Student: The target is an mRNA interferase from unclassified Candidatus Gracilibacteria, possibly just one domain of it. The site mixes greasy side chains with an acidic tail, so how does a binder cover the former without stranding the tail's charges?

The target reads: MFQKYDLVYVNLNPKKGHTQAGIRPCVVIQNNLFNSKSATLVVIPLTSNLKKPFPSEFIIKSSKENGLKEDSRFLGTQIITIDKDFIVEKIGELEKIYYKEVKNAIKITLDLDDDF

The starting minibinder, 88 residues long, reads: SRAARDRAARRIARRLRRTSNAYFFRRLFASEDLDRALVRAFKRAFRRGDLFGVIRLLRAFVRSSGIRPLTRAYLRQLISKLERKLAQ

This is the structural model for those sequences.
Amino acid sequence: MFQKYDLVYVNLNPKKGHTQAGIRPCVVIQNNLFNSKSATLVVIPLTSNLKKPFPSEFIIKSSKENGLKEDSRFLGTQIITIDKDFIVEKIGELEKIYYKEVKNAIKITLDLDDDF
Amino acid sequence: SRAARDRAARRIARRLRRTSNAYFFRRLFASEDLDRALVRAFKRAFRRGDLFGVIRLLRAFVRSSGIRPLTRAYLRQLISKLERKLAQ
């Protein structure tokens, strides 16, 4: 069973708009209420390409807790729905120090504070 | 009236501080190559709730050569939102 803020490897093959995707680390962002009942999962992928992040992006440092092999950039604009059958394995859990950054990256991406 | 506009500006400035835009500004200053004096002036205006100063300095950032196109577009959208709220 997958939980929000789990790190998972997902088979993203093939991908439109960028290089041929293989297996990539992703952060689960779906509400836990839905995780046990849905055949799909909402995730955001990471890349090991550490370019200067846009405000919708940030760097997650690899750690034992999150299971990343290398520091990775959170691609906040790439909110994707995947079939759970494409999940290869859970590799860890995102540390709580990143939760605000995930939330704000999504808010920026979707303009969720447009009514303030 | 001037008083009504000033009250609206104060309300908007307070709300802006509590949105993801405050987070966006911190990321902006960490990630873009911006004039440090302009950044300091912006932080001062933002902290004081000086919405007109904030808008003026956002426009200066939009014109900056050190800002990436996606960031410039985001700032233009934000400026438009602030001006619309002031006009309400």
């Amino acid at each position: 069973m997958f939980q929000k803020y789990d790190l998972v490897y997902v088979n993203l093959n093939p991908k439109k708009g960028h290089t041929q995707a293989g297996i990539r680390p992703c952060v689960v962002i779906q509400n836990n209420l839905f995780n046990s009942k849905s055949a799909t999962l909402v995730v955001i992928p990471l890349t090991s390409n550490l370019k200067k992040p846009f405000p919708s992006e940030f760097i997650i440092k690899s750690s034992k807790e999150n299971g990343l092999k290398e520091d990775s950039r959170f691609l906040g604009t790439q909110i994707i729905t995947i079939d759970k059958d494409f999940i290869v394995e859970k590799i860890g859990e995102l540390e709580k120090i990143y939760y605000k950054e995930v939330k704000n990256a999504i808010k920026i991406t979707l303009d969720l504070d447009d009514d303030f | 009236s001037r008083a009504a506009r000033d009250r609206a500006a104060r309300r908007i400035a307070r709300r802006l501080r509590r949105t993801s835009n405050a987070y966006f500004f911190r990321r902006l200053f960490a990630s873009e190559d911006l004039d440090r004096a302009l950044v300091r002036a912006f932080k001062r205006a933002f902290r004081r709730g000086d919405l007109f100063g904030v808008i003026r300095l956002l426009r200066a950032f939009v014109r900056s050569s050190g800002i990436r196109p996606l960031t410039r577009a985001y700032l233009r959208q934000l400026i438009s939102k602030l001006e619309r709220k002031l006009a309400q």

Tutor: Its helix 2 lies against the target's P55 and I108, while helices 1 and 5 flank the target's last residue, F116. All structures and binding changes here are computed, not measured. Each mutant is compared with the baseline, the best design so far.

Student: The binder's F24 rests on the target's P55 and I108. Should F24L be avoided?

Tutor: Yes, predicted binding drops. No reliable pose emerges; leucine probably covers this nonpolar patch less fully than a ring.

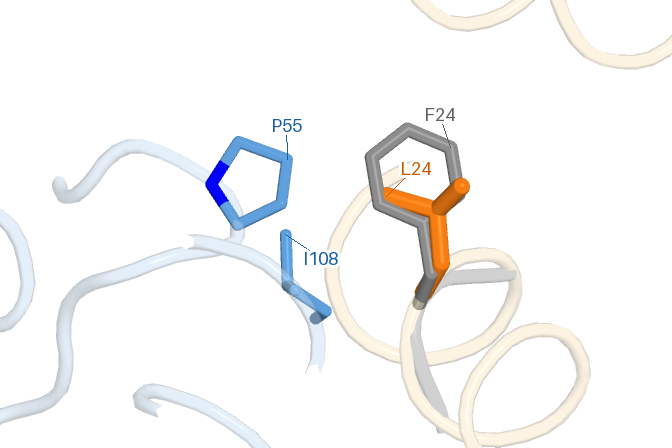
F24L beside P55 and I108, with the old side chain gray, the new one orange and target residues blue. The close-ups each come from a single predicted structure, whose polar contacts are dashed; the description keeps to bonds found in a majority of the models.

Student: In binder helix 1, L16 touches the target's F116. Does L16E bind more or less avidly than the baseline?

Tutor: Far less avidly, by prediction, and its placement is uncertain. A carboxylate probably suits neither the phenyl ring nor the acidic tail.

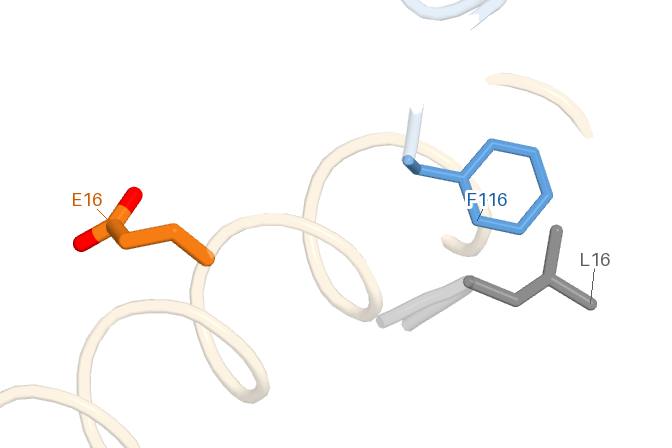
L16E overlaid on the earlier pose, near F116.

Student: Back at the binder ring covering P55 and I108, rate F24M: helps, hurts, or neutral?

Tutor: It hurts in the model, leaving no dependable pose. Methionine is greasy too, so shape seems to matter.

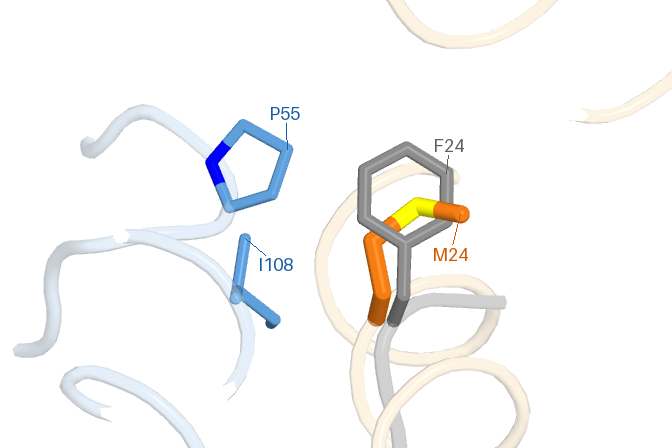
F24M with the target's P55 and I108.

Student: Should L16W, enlarging the binder's contact with F116, be avoided?

Tutor: Yes, computed binding falls, with no trustworthy pose. The indole may be too bulky for leucine's place.

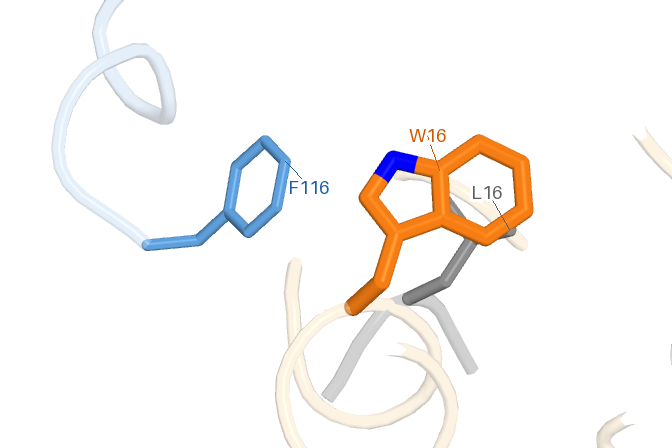
L16W next to the target's F116.

Student: K81, in binder helix 5, forms a salt bridge with the target's D111. Is K81R more or less avid?

Tutor: More avid, the model predicts, so it becomes the baseline. R81 keeps the bridge and also lies against the target's D114 and F116, while the binder's Y23 gains a hydrogen bond to the target's E101. The broad guanidinium group plausibly engages more of the tail.

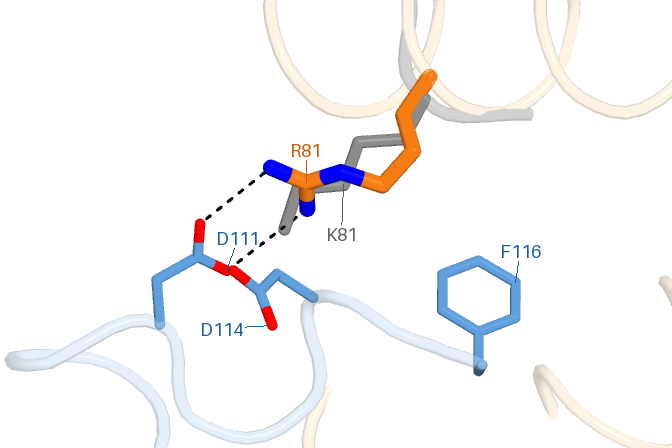
K81R among the target's D111, D114 and F116.

Student: Rate F24S, which puts a small polar group where the binder meets P55 and I108.

Tutor: It is predicted to hurt badly, and the pose is unresolved. Serine loses more than leucine or methionine, presumably because it offers almost no nonpolar cover.

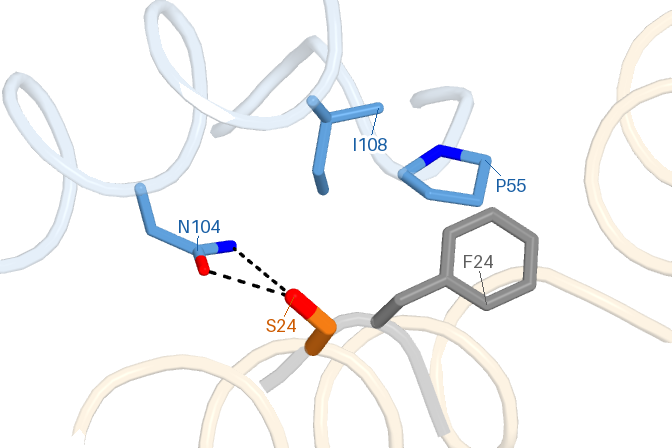
F24S with the target's P55, N104 and I108.

Student: The binder's R81 now meets D111, D114 and F116. Should R81L be avoided?

Tutor: Yes, expected binding drops sharply and no firm pose appears. Leucine cannot pair with D111, which is the likely cost.

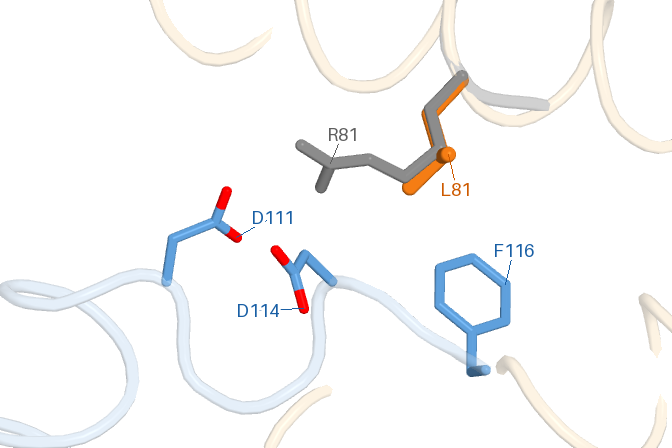
R81L laid onto the earlier pose, with D111, D114 and F116.

Student: In binder helix 2, Y23 hydrogen-bonds to E101 and touches the target's N104 and I108. Is Y23N more or less avid?

Tutor: Much less, as modelled, with its position in doubt. Asparagine can form hydrogen bonds but is probably too short to span those residues.

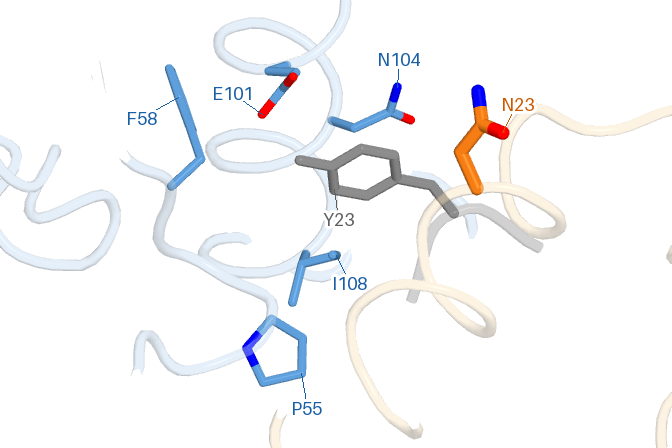
Y23N on the earlier pose, with P55, F58, E101, N104 and I108.

Student: Rate Y23S, which keeps a hydroxyl at that same contact.

Tutor: It hurts greatly in the prediction, again without a settled pose. A hydroxyl apparently achieves little without the ring that positions it and covers I108.

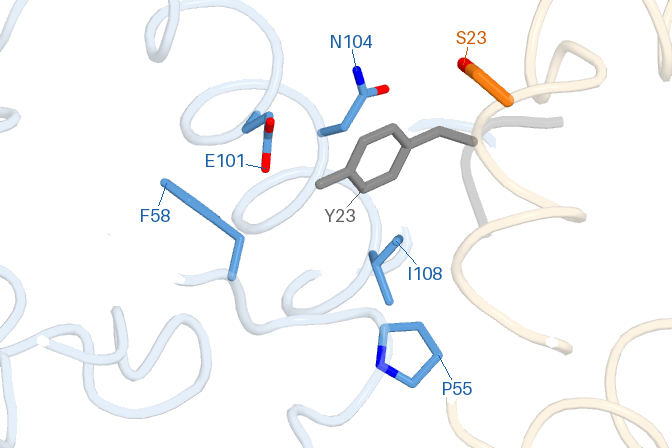
Y23S on the earlier pose, with P55, F58, E101, N104 and I108.

Student: Should Y23R be avoided, with a long cation replacing the tyrosine beside E101?

Tutor: Yes, predicted binding plunges and no credible pose remains. Reach and opposite charge seem no substitute for the aromatic ring.

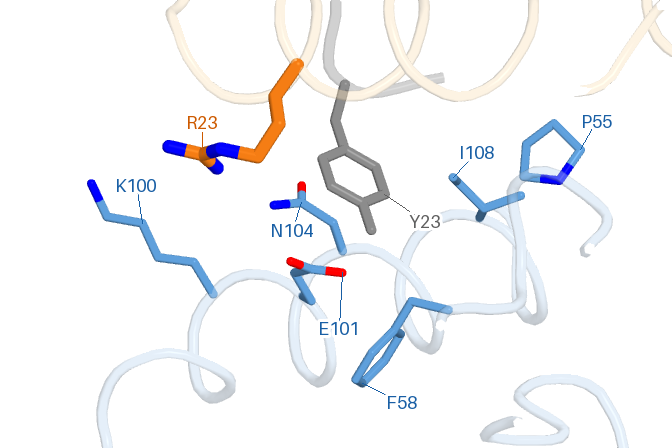
Y23R on the earlier pose, with P55, F58, K100, E101, N104 and I108.

Student: Y74, in binder helix 5, also leans on I108. Is Y74S more or less avid?

Tutor: Far less avid, computationally, with no clear docking. Losing the ring may uncover I108 or loosen the binder's own packing.

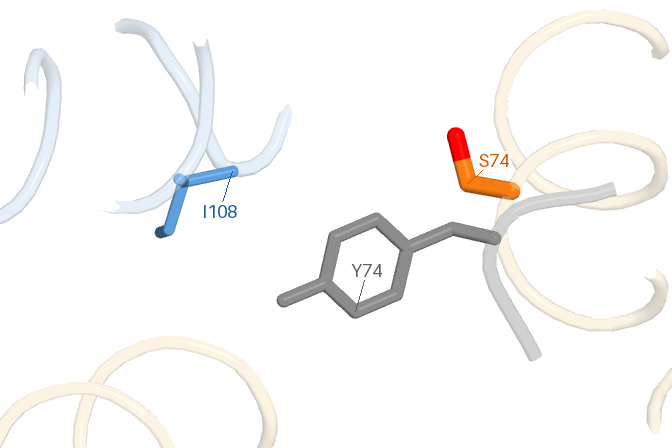
Y74S near the target's I108.

Student: T71, in the same helix, only grazes the target's F54 and P55. Rate T71A.

Tutor: It helps predicted binding and joins K81R in the baseline. A71 just brushes F54, which gains contact with the binder's F24 and loses it with the binder's R68. The smaller side chain may let the two rings meet.

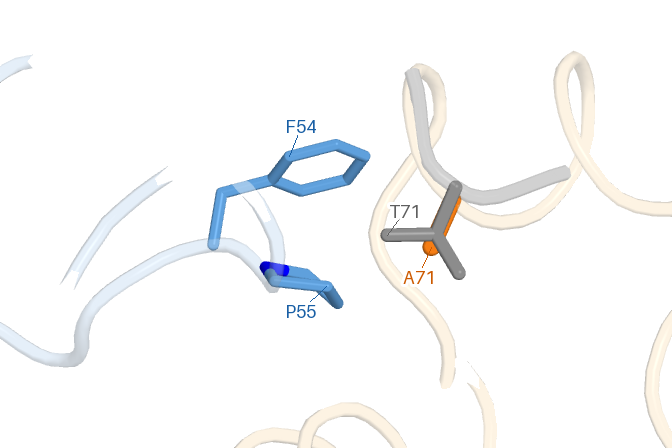
T71A with the target's F54 and P55.

Student: R15, in binder helix 1, lies against F116. Should R15Y be avoided?

Tutor: Yes, modelled binding falls steeply, and the pose is unreliable. Positive charge near the acidic tail may matter, although R15 shows no salt bridge.

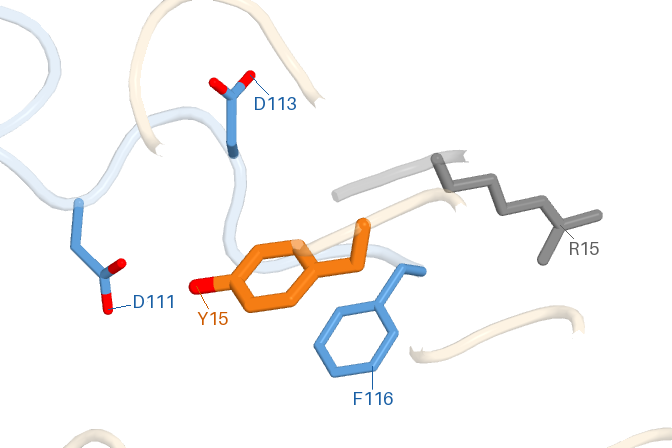
R15Y with the target's D111, D113 and F116.

Student: Returning to the binder leucine against F116, is L16F more or less avid?

Tutor: Far less, by prediction. F16 still touches F116; elsewhere, R68 trades its packing against the target's K52 for F54, and F24 leaves F54. These contacts don't explain so large a loss, though both rings tried here may fit worse than leucine.

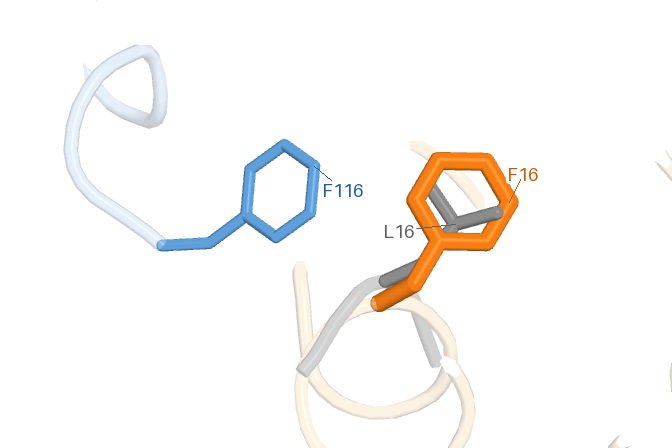
L16F beside the target's F116.

Student: Rate R81Y, at the binder's contact with D111, D114 and F116.

Tutor: It hurts severely in the model, and no convincing pose results. Like leucine, tyrosine lacks the charge that D111 seems to need.

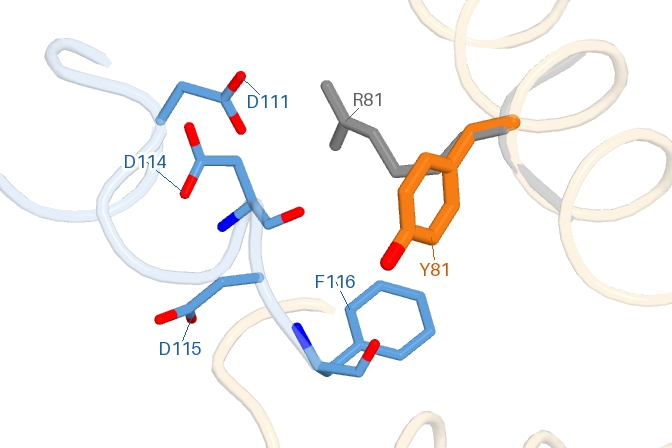
R81Y superimposed on the earlier pose, with D111, D114, D115 and F116.

Student: L70, in binder helix 5, sits on F54. Should L70M be avoided?

Tutor: Not necessarily; it is predicted to be neutral, so the baseline stands. M70 still covers F54, the binder's L78 reaches F116, and R68 and F24 shift as with L16F. Either flexible, greasy side chain seems adequate.

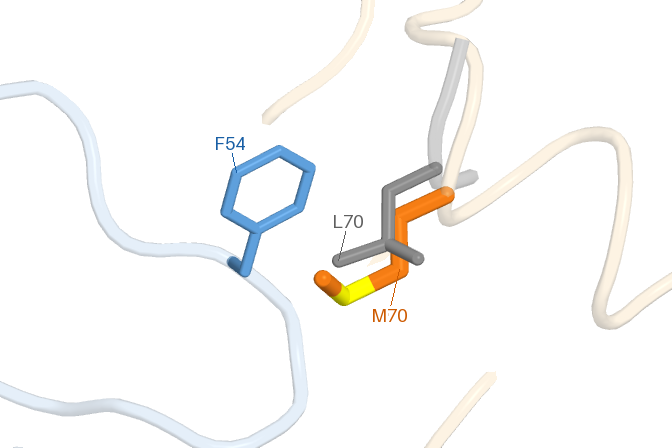
L70M beside the target's F54.

Student: K85, also in helix 5, touches F116 and hydrogen-bonds to its backbone. Is K85R more or less avid?

Tutor: About equally avid, as computed, so lysine stays. R85 keeps both contacts and adds a hydrogen bond to the backbone of D114, and L78 meets F116. Extra contacts need not pay; either cation appears to serve.

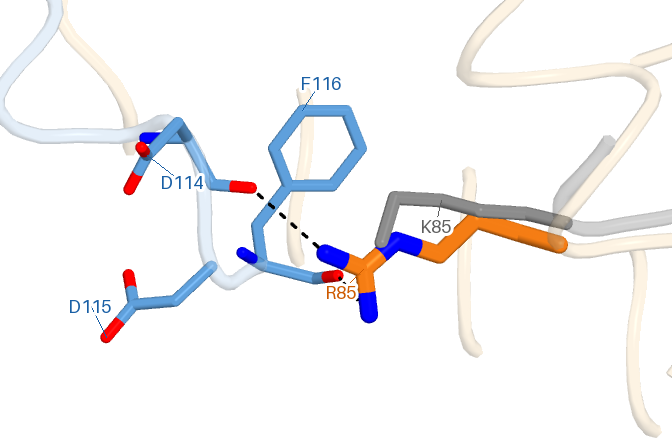
K85R with the target's D114, D115 and F116.

Student: N21, in binder helix 2, makes only glancing contact with F116. Rate N21H.

Tutor: It helps greatly in the prediction and enters the baseline. H21 lies against F116 and hydrogen-bonds to the backbone of the target's D113; K85 gains a salt bridge to the target's D115, and R68 regains F54. Imidazole offers both a flat face and a polar nitrogen, which probably suits this tail.

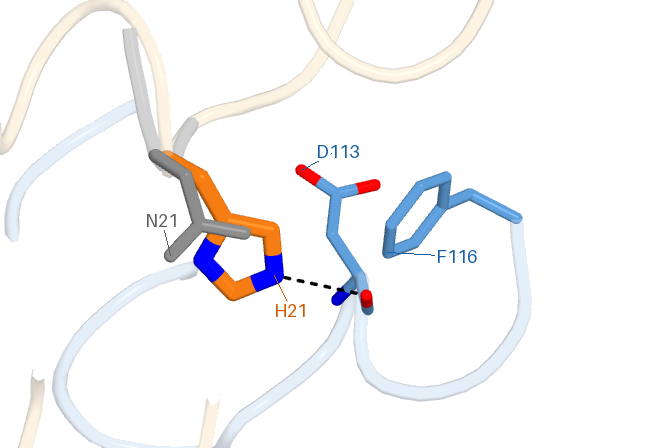
N21H with the target's D113 and F116.

Student: In this baseline, R81 bridges to D111 and touches D114. Should R81K be avoided?

Tutor: Yes, predicted binding declines. Lysine keeps both contacts, but the bridge between K85 and D115 disappears. Arginine may hold the tail in a better arrangement.

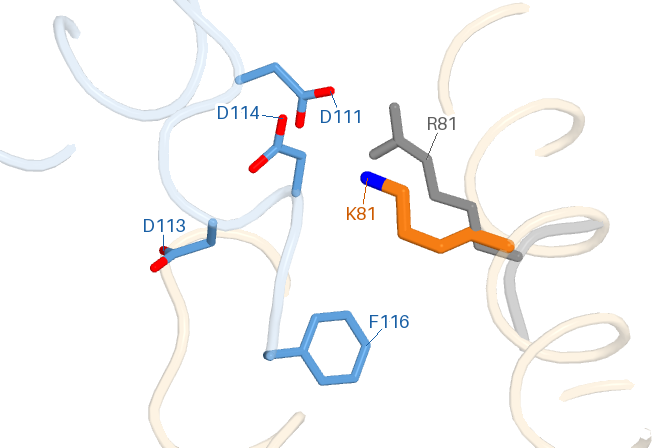
R81K with the target's D111, D113, D114 and F116.

Student: Which design comes out best overall?

Tutor: The one carrying N21H+T71A+K81R. It has a confidently modelled interface and is predicted to bind far better than the start.

Its sequence is: SRAARDRAARRIARRLRRTSHAYFFRRLFASEDLDRALVRAFKRAFRRGDLFGVIRLLRAFVRSSGIRPLARAYLRQLISRLERKLAQ

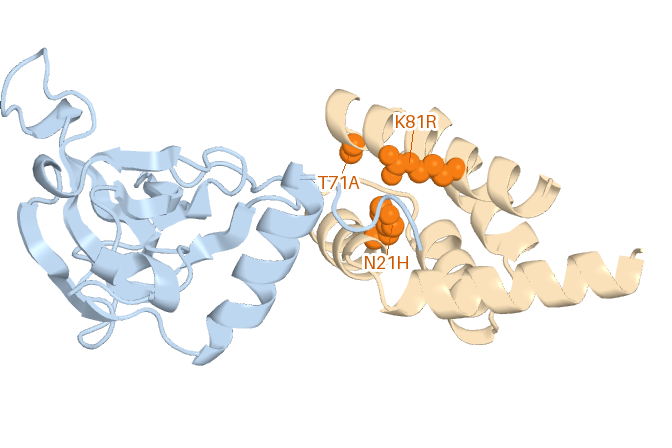
The final complex, with the target pale blue, the binder pale orange and the changed side chains as orange spheres.

Student: So what does this target want from a binder?

Tutor: The predictions favor aromatic cover around its I108 and P55, from the binder's Y23, F24 and Y74. Beside the target's F54, they favor a small alanine at 71 and accept leucine or methionine at 70. Along the acidic tail they favor cations: arginine at 15, arginine over lysine at 81, and either at 85. Against the target's F116, they favor leucine at 16 and histidine at 21, which also bonds to the backbone of D113. They disfavor replacing the three aromatic rings, removing the charge at 15 or 81, and putting an acid or a bulky ring at 16.